The target was a nucleotidyltransferase from Cyclobacteriaceae.

Target sequence: MNFTHPAHQEMLFALIDGQVDFILIGGYAVIYHGYVRTTGDMDVWVKPTNENKEKLLNVFRKLRFDPEGVEIIAKMDFSGVVVFHVGVEPERIDFLSKVQGLNFDEAYNNKASLKVKNFQIPVLRLDDLITNKLLSGRTKDKADVEYLIKINQR

Starting minibinder sequence: MKREKIKKEFKKYAEKAKEIAKKTGDAEEGDAYINKVAKEFQKKYGKEFMIKDYYSEPNGKFYFYPMFRDLEKQ

However plausible they look, the structures and binding effects described here were all computed, not measured.

## Mutant 1: Met67 to Leu, Arg69 to Asn

The binder's Met67 rested against target Phe65 and Asp66. Its Arg69 formed a salt bridge with target Glu10, hydrogen-bonded to the Leu63 backbone and touched Leu63 and Phe65. Think of this pair as a predicted downgrade from the starting design, which remained the incumbent. No reliable bound structure emerged, leaving the cause unclear.

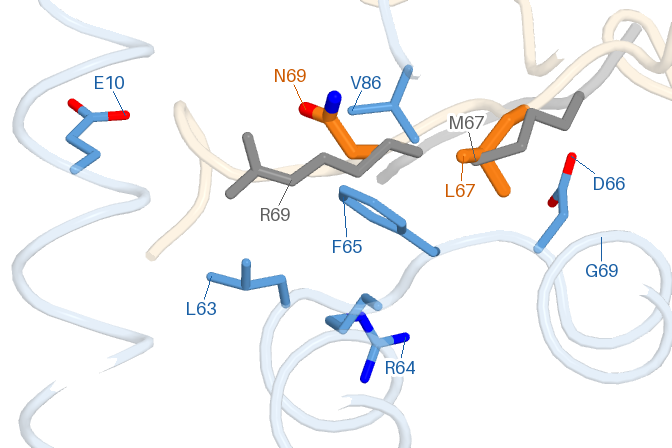
Met67 to Leu and Arg69 to Asn, with old side chains gray, new ones orange, and target residues, including Glu10, Phe65 and Asp66, blue. Dashes in these pictures mark polar contacts in a single prediction; the text follows the consensus of the predictions, so the two can differ.

## Mutant 2: Tyr54 to Met, Arg69 to Thr

Tyr54, on the binder's first strand, lay against target Ile72, Met76 and Phe84, while binder Arg69 reached from a loop to target Glu10, Leu63 and Phe65. With both replaced, the predicted verdict for binding was impairment. The mutant could not be placed with confidence, and neither replacement could be blamed alone.

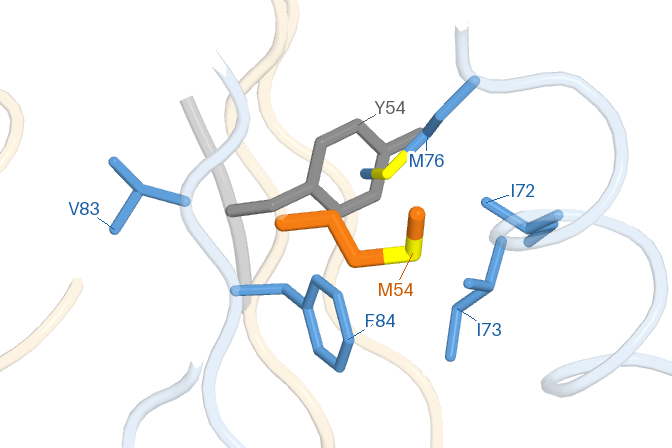
Tyr54 to Met, with target Ile72, Met76 and Phe84.

## Mutant 3: Phe68 to Lys, Arg69 to Ala

The binder's Phe68 hydrogen-bonded through its backbone to target Asp66, and neighboring Arg69 held target Glu10, Leu63 and Phe65. This pair was worth a look because it impaired predicted binding. The bound arrangement was again uncertain, although a third setback involving Arg69 suggested that this side chain mattered.

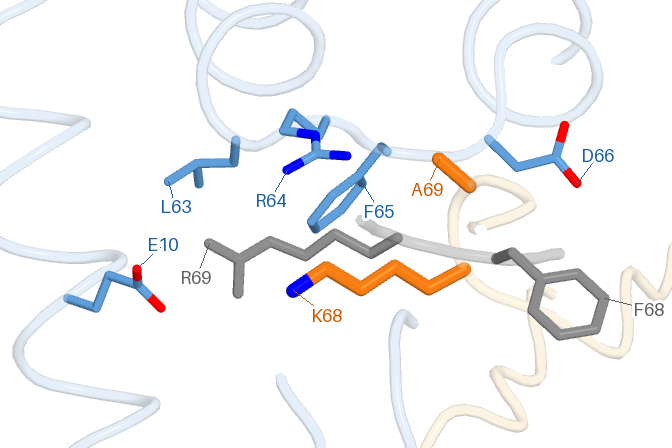
Phe68 to Lys and Arg69 to Ala, with target Glu10, Leu63 and Asp66.

## Mutant 4: Lys52 to Leu, Tyr54 to Gln

The binder's Lys52 sat among target Ile72, Ile73, Phe84 and Val86, and its Tyr54 covered target Ile72, Met76 and Phe84. This variant was predicted to engage the target far more strongly than the incumbent did, and took its place.

Binder Leu52 nestled against target Gly69, Ile72, Ile73 and Phe84, while binder Gln54 kept only the Met76 contact. Leucine probably suited this greasy patch because it avoided the cost of burying a charge, but the glutamine may also have contributed.

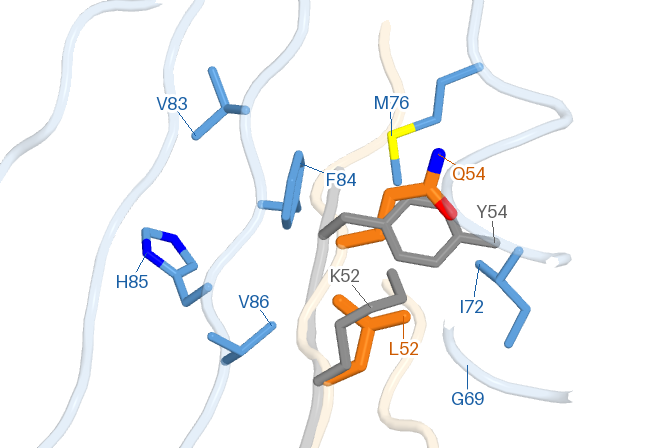
Lys52 to Leu and Tyr54 to Gln, with target Ile72, Met76 and Phe84.

## Mutant 5: Asp31 to Glu, Ile51 to Val

Asp31, on the binder's second helix, made a salt bridge with target Arg92, and binder Ile51 shared a backbone hydrogen bond with target Gly87. Think of these replacements as neutral for predicted binding; neither was kept. Binder Glu31 had no lasting target contact, while Val51 preserved the backbone bond, suggesting that the salt bridge was dispensable here.

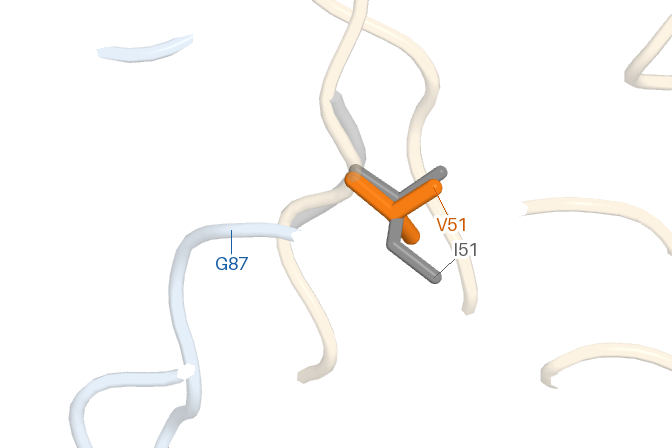
Ile51 to Val, with target Gly87.

## Mutant 6: Phe49 to Leu, Met67 to Ala

The binder's Phe49 only grazed target Val88, whereas its Met67 leaned on target Phe65 and Asp66. Once both were replaced, the computed verdict was severe impairment. There was no dependable complex to inspect, but alanine was plausibly too short to supply methionine's packing.

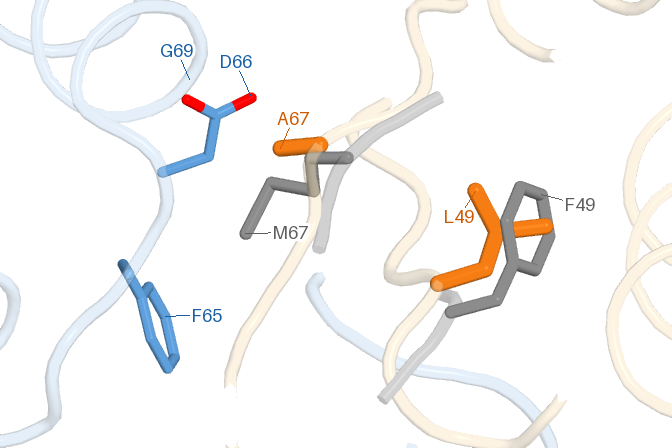
Phe49 to Leu and Met67 to Ala, with target Phe65, Asp66 and Gly69.

## Mutant 7: Phe49 to Trp, Phe68 to Pro

Binder Phe49 brushed target Val88, and binder Phe68 made backbone hydrogen bonds with target Asp66. The pair deserved a look because it weakened predicted binding.

The tryptophan remained peripheral. The proline touched target Asp66 but preserved only part of the hydrogen bonding, probably because proline has no backbone NH to donate. Binder Lys39 also lost its salt bridge with target Glu89.

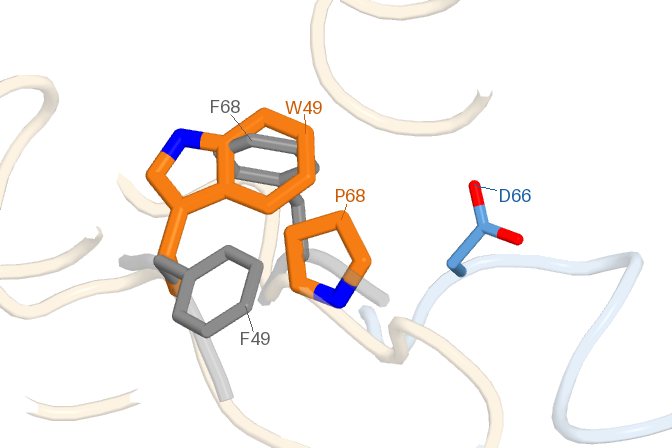
Phe49 to Trp and Phe68 to Pro, with target Asp66.

## Mutant 8: Asp53 to Gly, Phe62 to Trp

The binder's Asp53 touched target His85, paired with its backbone and formed a salt bridge with target Arg92. Phe62, on the binder's second strand, made no consistent target contact. This variant was modelled as binding more strongly than the incumbent, and succeeded it.

Binder Gly53 kept just the backbone bond, while Trp62 reached target Val83 and His85. Binder Tyr55 and Glu57 gained contacts with target Val83 and Val81, respectively. The added packing may have outweighed the lost salt bridge, with glycine perhaps making room for the larger ring.

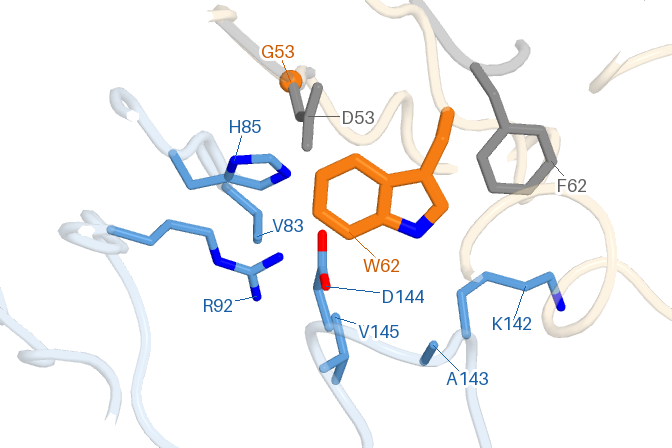
Asp53 to Gly and Phe62 to Trp, with target Val83, His85 and Arg92.

## Mutant 9: Leu52 to Ile, Arg69 to Asp

Binder Leu52 contacted target Gly69, Ile72, Ile73 and Phe84, and binder Arg69 still held target Glu10, Leu63 and Phe65. With these replacements introduced, the verdict was a large loss of predicted binding.

The isoleucine missed target Ile72 and Phe84, perhaps because it branches closer to the backbone. The aspartate still touched target Phe65 but lost the bonds to Glu10 and Leu63. Both shape and charge could have contributed.

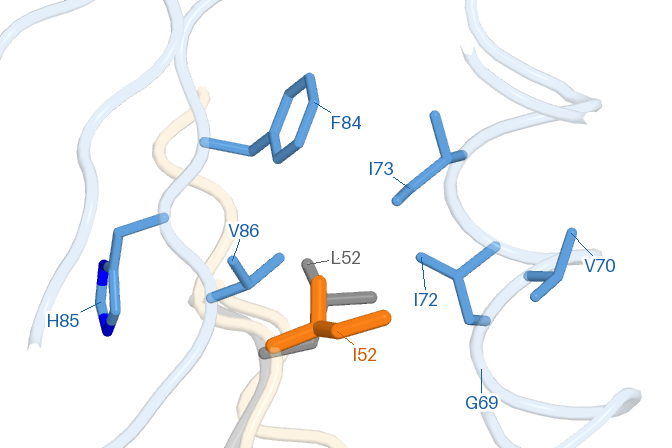
Leu52 to Ile, with target Gly69, Ile72, Ile73 and Phe84.

## Mutant 10: Ile51 to Phe, Tyr55 to Trp

The binder's Ile51 touched target His85 and bonded to the Gly87 backbone, while its Tyr55 lay against target Val83 and paired with that backbone. Think of this pair as a predicted upgrade, carried forward as the new incumbent.

Binder Phe51 spread across target His85, Gly87 and Val88, Trp55 retained the tyrosine's contacts, and both backbone bonds survived. Binder Asn35 also gained hydrogen bonds to target Glu89. Broader aromatic coverage of the target strand was a likely benefit, though neither replacement was tested alone.

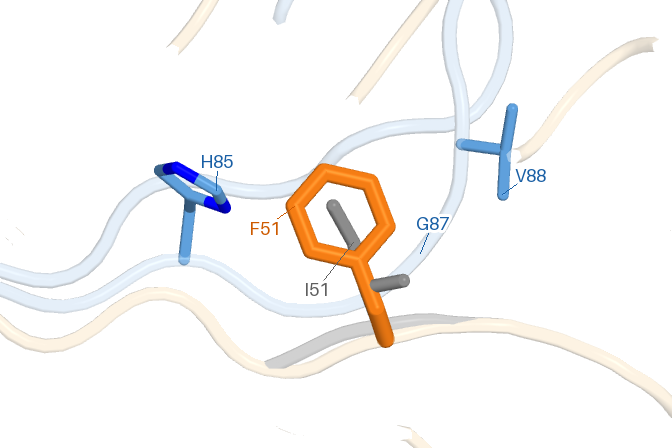
Ile51 to Phe, with target His85, Gly87 and Val88.

## Mutant 11: Lys39 to Gln, Arg69 to Gln

Binder Lys39 rested on target Val88 and Glu89. Binder Arg69 held target Glu10, Leu63 and Phe65, but sat near the similarly charged Arg64. The variant was predicted to bind about as strongly as the incumbent, which stayed.

Binder Gln39 touched target Val88 and hydrogen-bonded to the Glu89 backbone. Binder Gln69 kept the bond to target Leu63 and the contact with Phe65. Relief from charge repulsion may have offset the lost salt bridge.

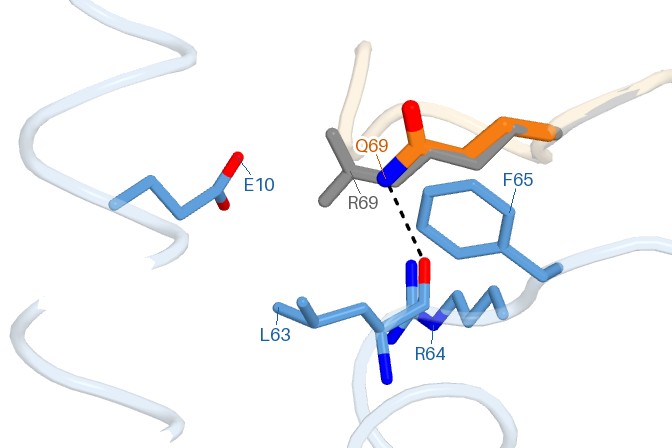
Arg69 to Gln, with target Glu10, Leu63, Arg64 and Phe65.

## Mutant 12: Ala32 to Lys, Arg69 to Gln

The binder's Ala32 had no regular target partner, unlike its Arg69, which met target Glu10, Leu63 and Phe65. With both replaced, the computed verdict was essentially no change, and the incumbent stood. The lysine found no partner either. Glutamine again held target Leu63 and Phe65, suggesting that this position could work without a positive charge.

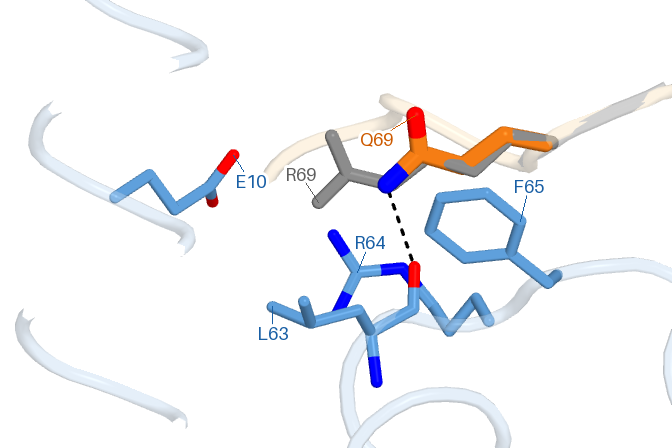
Arg69 to Gln, beside target Glu10, Leu63, Arg64 and Phe65.

## Mutant 13: Lys11 to Arg, Lys73 to Asn

Neither Lys11, on the binder's first helix, nor Lys73, in its tail, touched the target consistently. The pair was worth a look because it hardly moved predicted binding, and it was not kept. The arginine merely skimmed target Glu68 and the asparagine stayed unengaged, so both were probably too peripheral to matter.

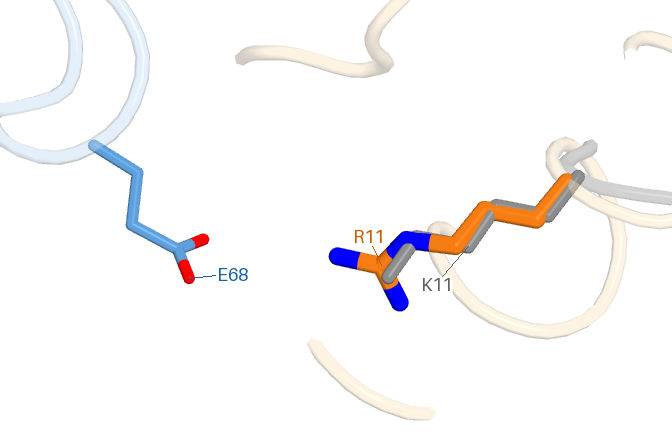
Lys11 to Arg, with target Glu68.

## Mutant 14: Trp55 to Phe, Met67 to Asn

Binder Trp55 touched target Val83 and bonded to its backbone, while binder Met67 pressed against target Phe65 and Asp66. This variant was predicted to engage the target far less strongly than the incumbent did.

The phenylalanine preserved the tryptophan's contacts, but the asparagine made only glancing ones, and binder Leu52 lost touch with target Ile72 and Phe84. Given the earlier setbacks involving Met67, its short, polar substitute was the likelier culprit.

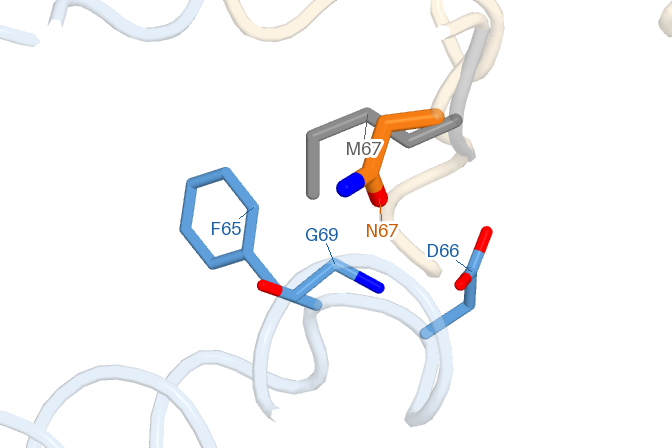
Met67 to Asn, with target Phe65, Asp66 and Gly69.

## Mutant 15: Arg69 to Ala, Glu72 to Asp

The binder's Arg69 linked target Glu10, Leu63 and Phe65, while its Glu72 scarcely reached target Arg64. Think of these replacements as a large downgrade to predicted binding.

The alanine touched only target Phe65 and, unlike glutamine, lost the Leu63 hydrogen bond. Binder Asp72 bonded through its backbone to target Glu10 but approached the negatively charged Glu91. Lost bonding and new repulsion may both have hurt.

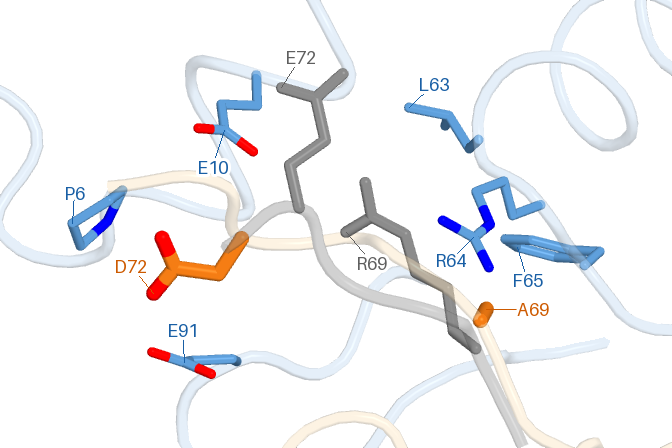
Arg69 to Ala and Glu72 to Asp, with target Glu10, Leu63, Phe65 and Glu91.

## Mutant 16: Gln54 to His, Leu71 to Tyr

Binder Gln54 sat against target Met76, and binder Leu71 lightly brushed target Arg64. With both replaced, the predicted verdict was impairment. The histidine kept the Met76 contact, and the tyrosine found no stable partner, which explained little. The cost may have been indirect: binder Asp31 lost a hydrogen bond to target His85, and binder Lys39 lost contact with target Val88.

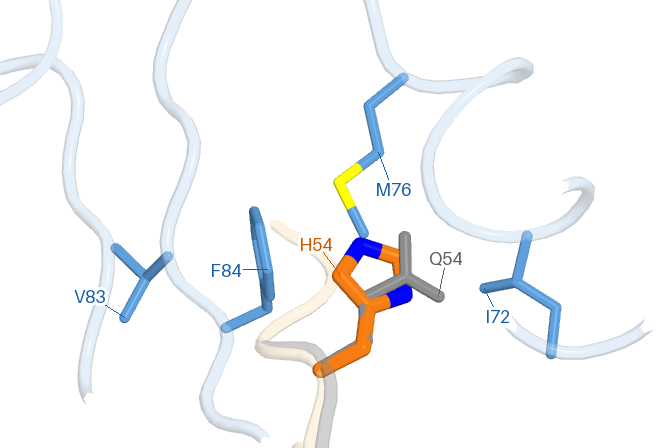
Gln54 to His, with target Ile72, Met76 and Phe84.

## What this target wants

The best design overall was mutant 10, predicted to bind far better than the start. It carried Ile51 to Phe, Lys52 to Leu, Asp53 to Gly, Tyr54 to Gln, Tyr55 to Trp and Phe62 to Trp.

Final sequence: MKREKIKKEFKKYAEKAKEIAKKTGDAEEGDAYINKVAKEFQKKYGKEFMFLGQWSEPNGKWYFYPMFRDLEKQ

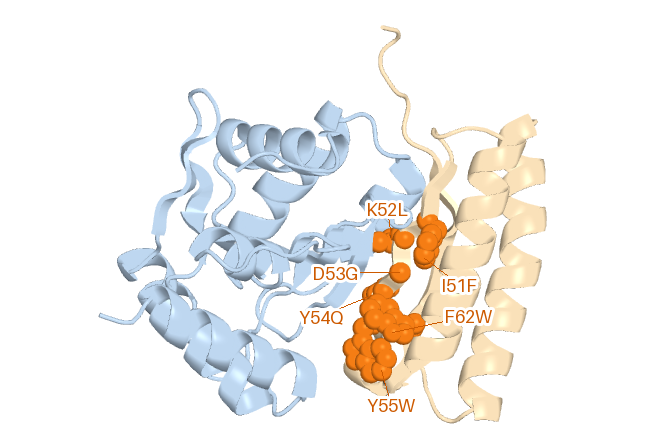
The final complex, with the target pale blue, the binder pale orange and side chains that differ from the start as orange spheres.

The predictions favored a binder strand that paired its backbone at positions 51, 53 and 55 with target Gly87, His85 and Val83, surrounded by large aromatics at binder positions 51, 55 and 62. They favored leucine at binder position 52 against target Ile72, Ile73 and Phe84, alongside glycine at 53 and glutamine at 54. These gains came in pairs, so individual credit remained uncertain.

Along target Leu63 to Asp66, the predictions favored keeping the binder's long, nonpolar Met67, a backbone NH at 68, and arginine or glutamine at 69 to reach the target backbone. The binder choices to avoid, judged from paired replacements, were lysine or isoleucine at 52, leucine, alanine or asparagine at 67, proline at 68, and short or acidic side chains at 69.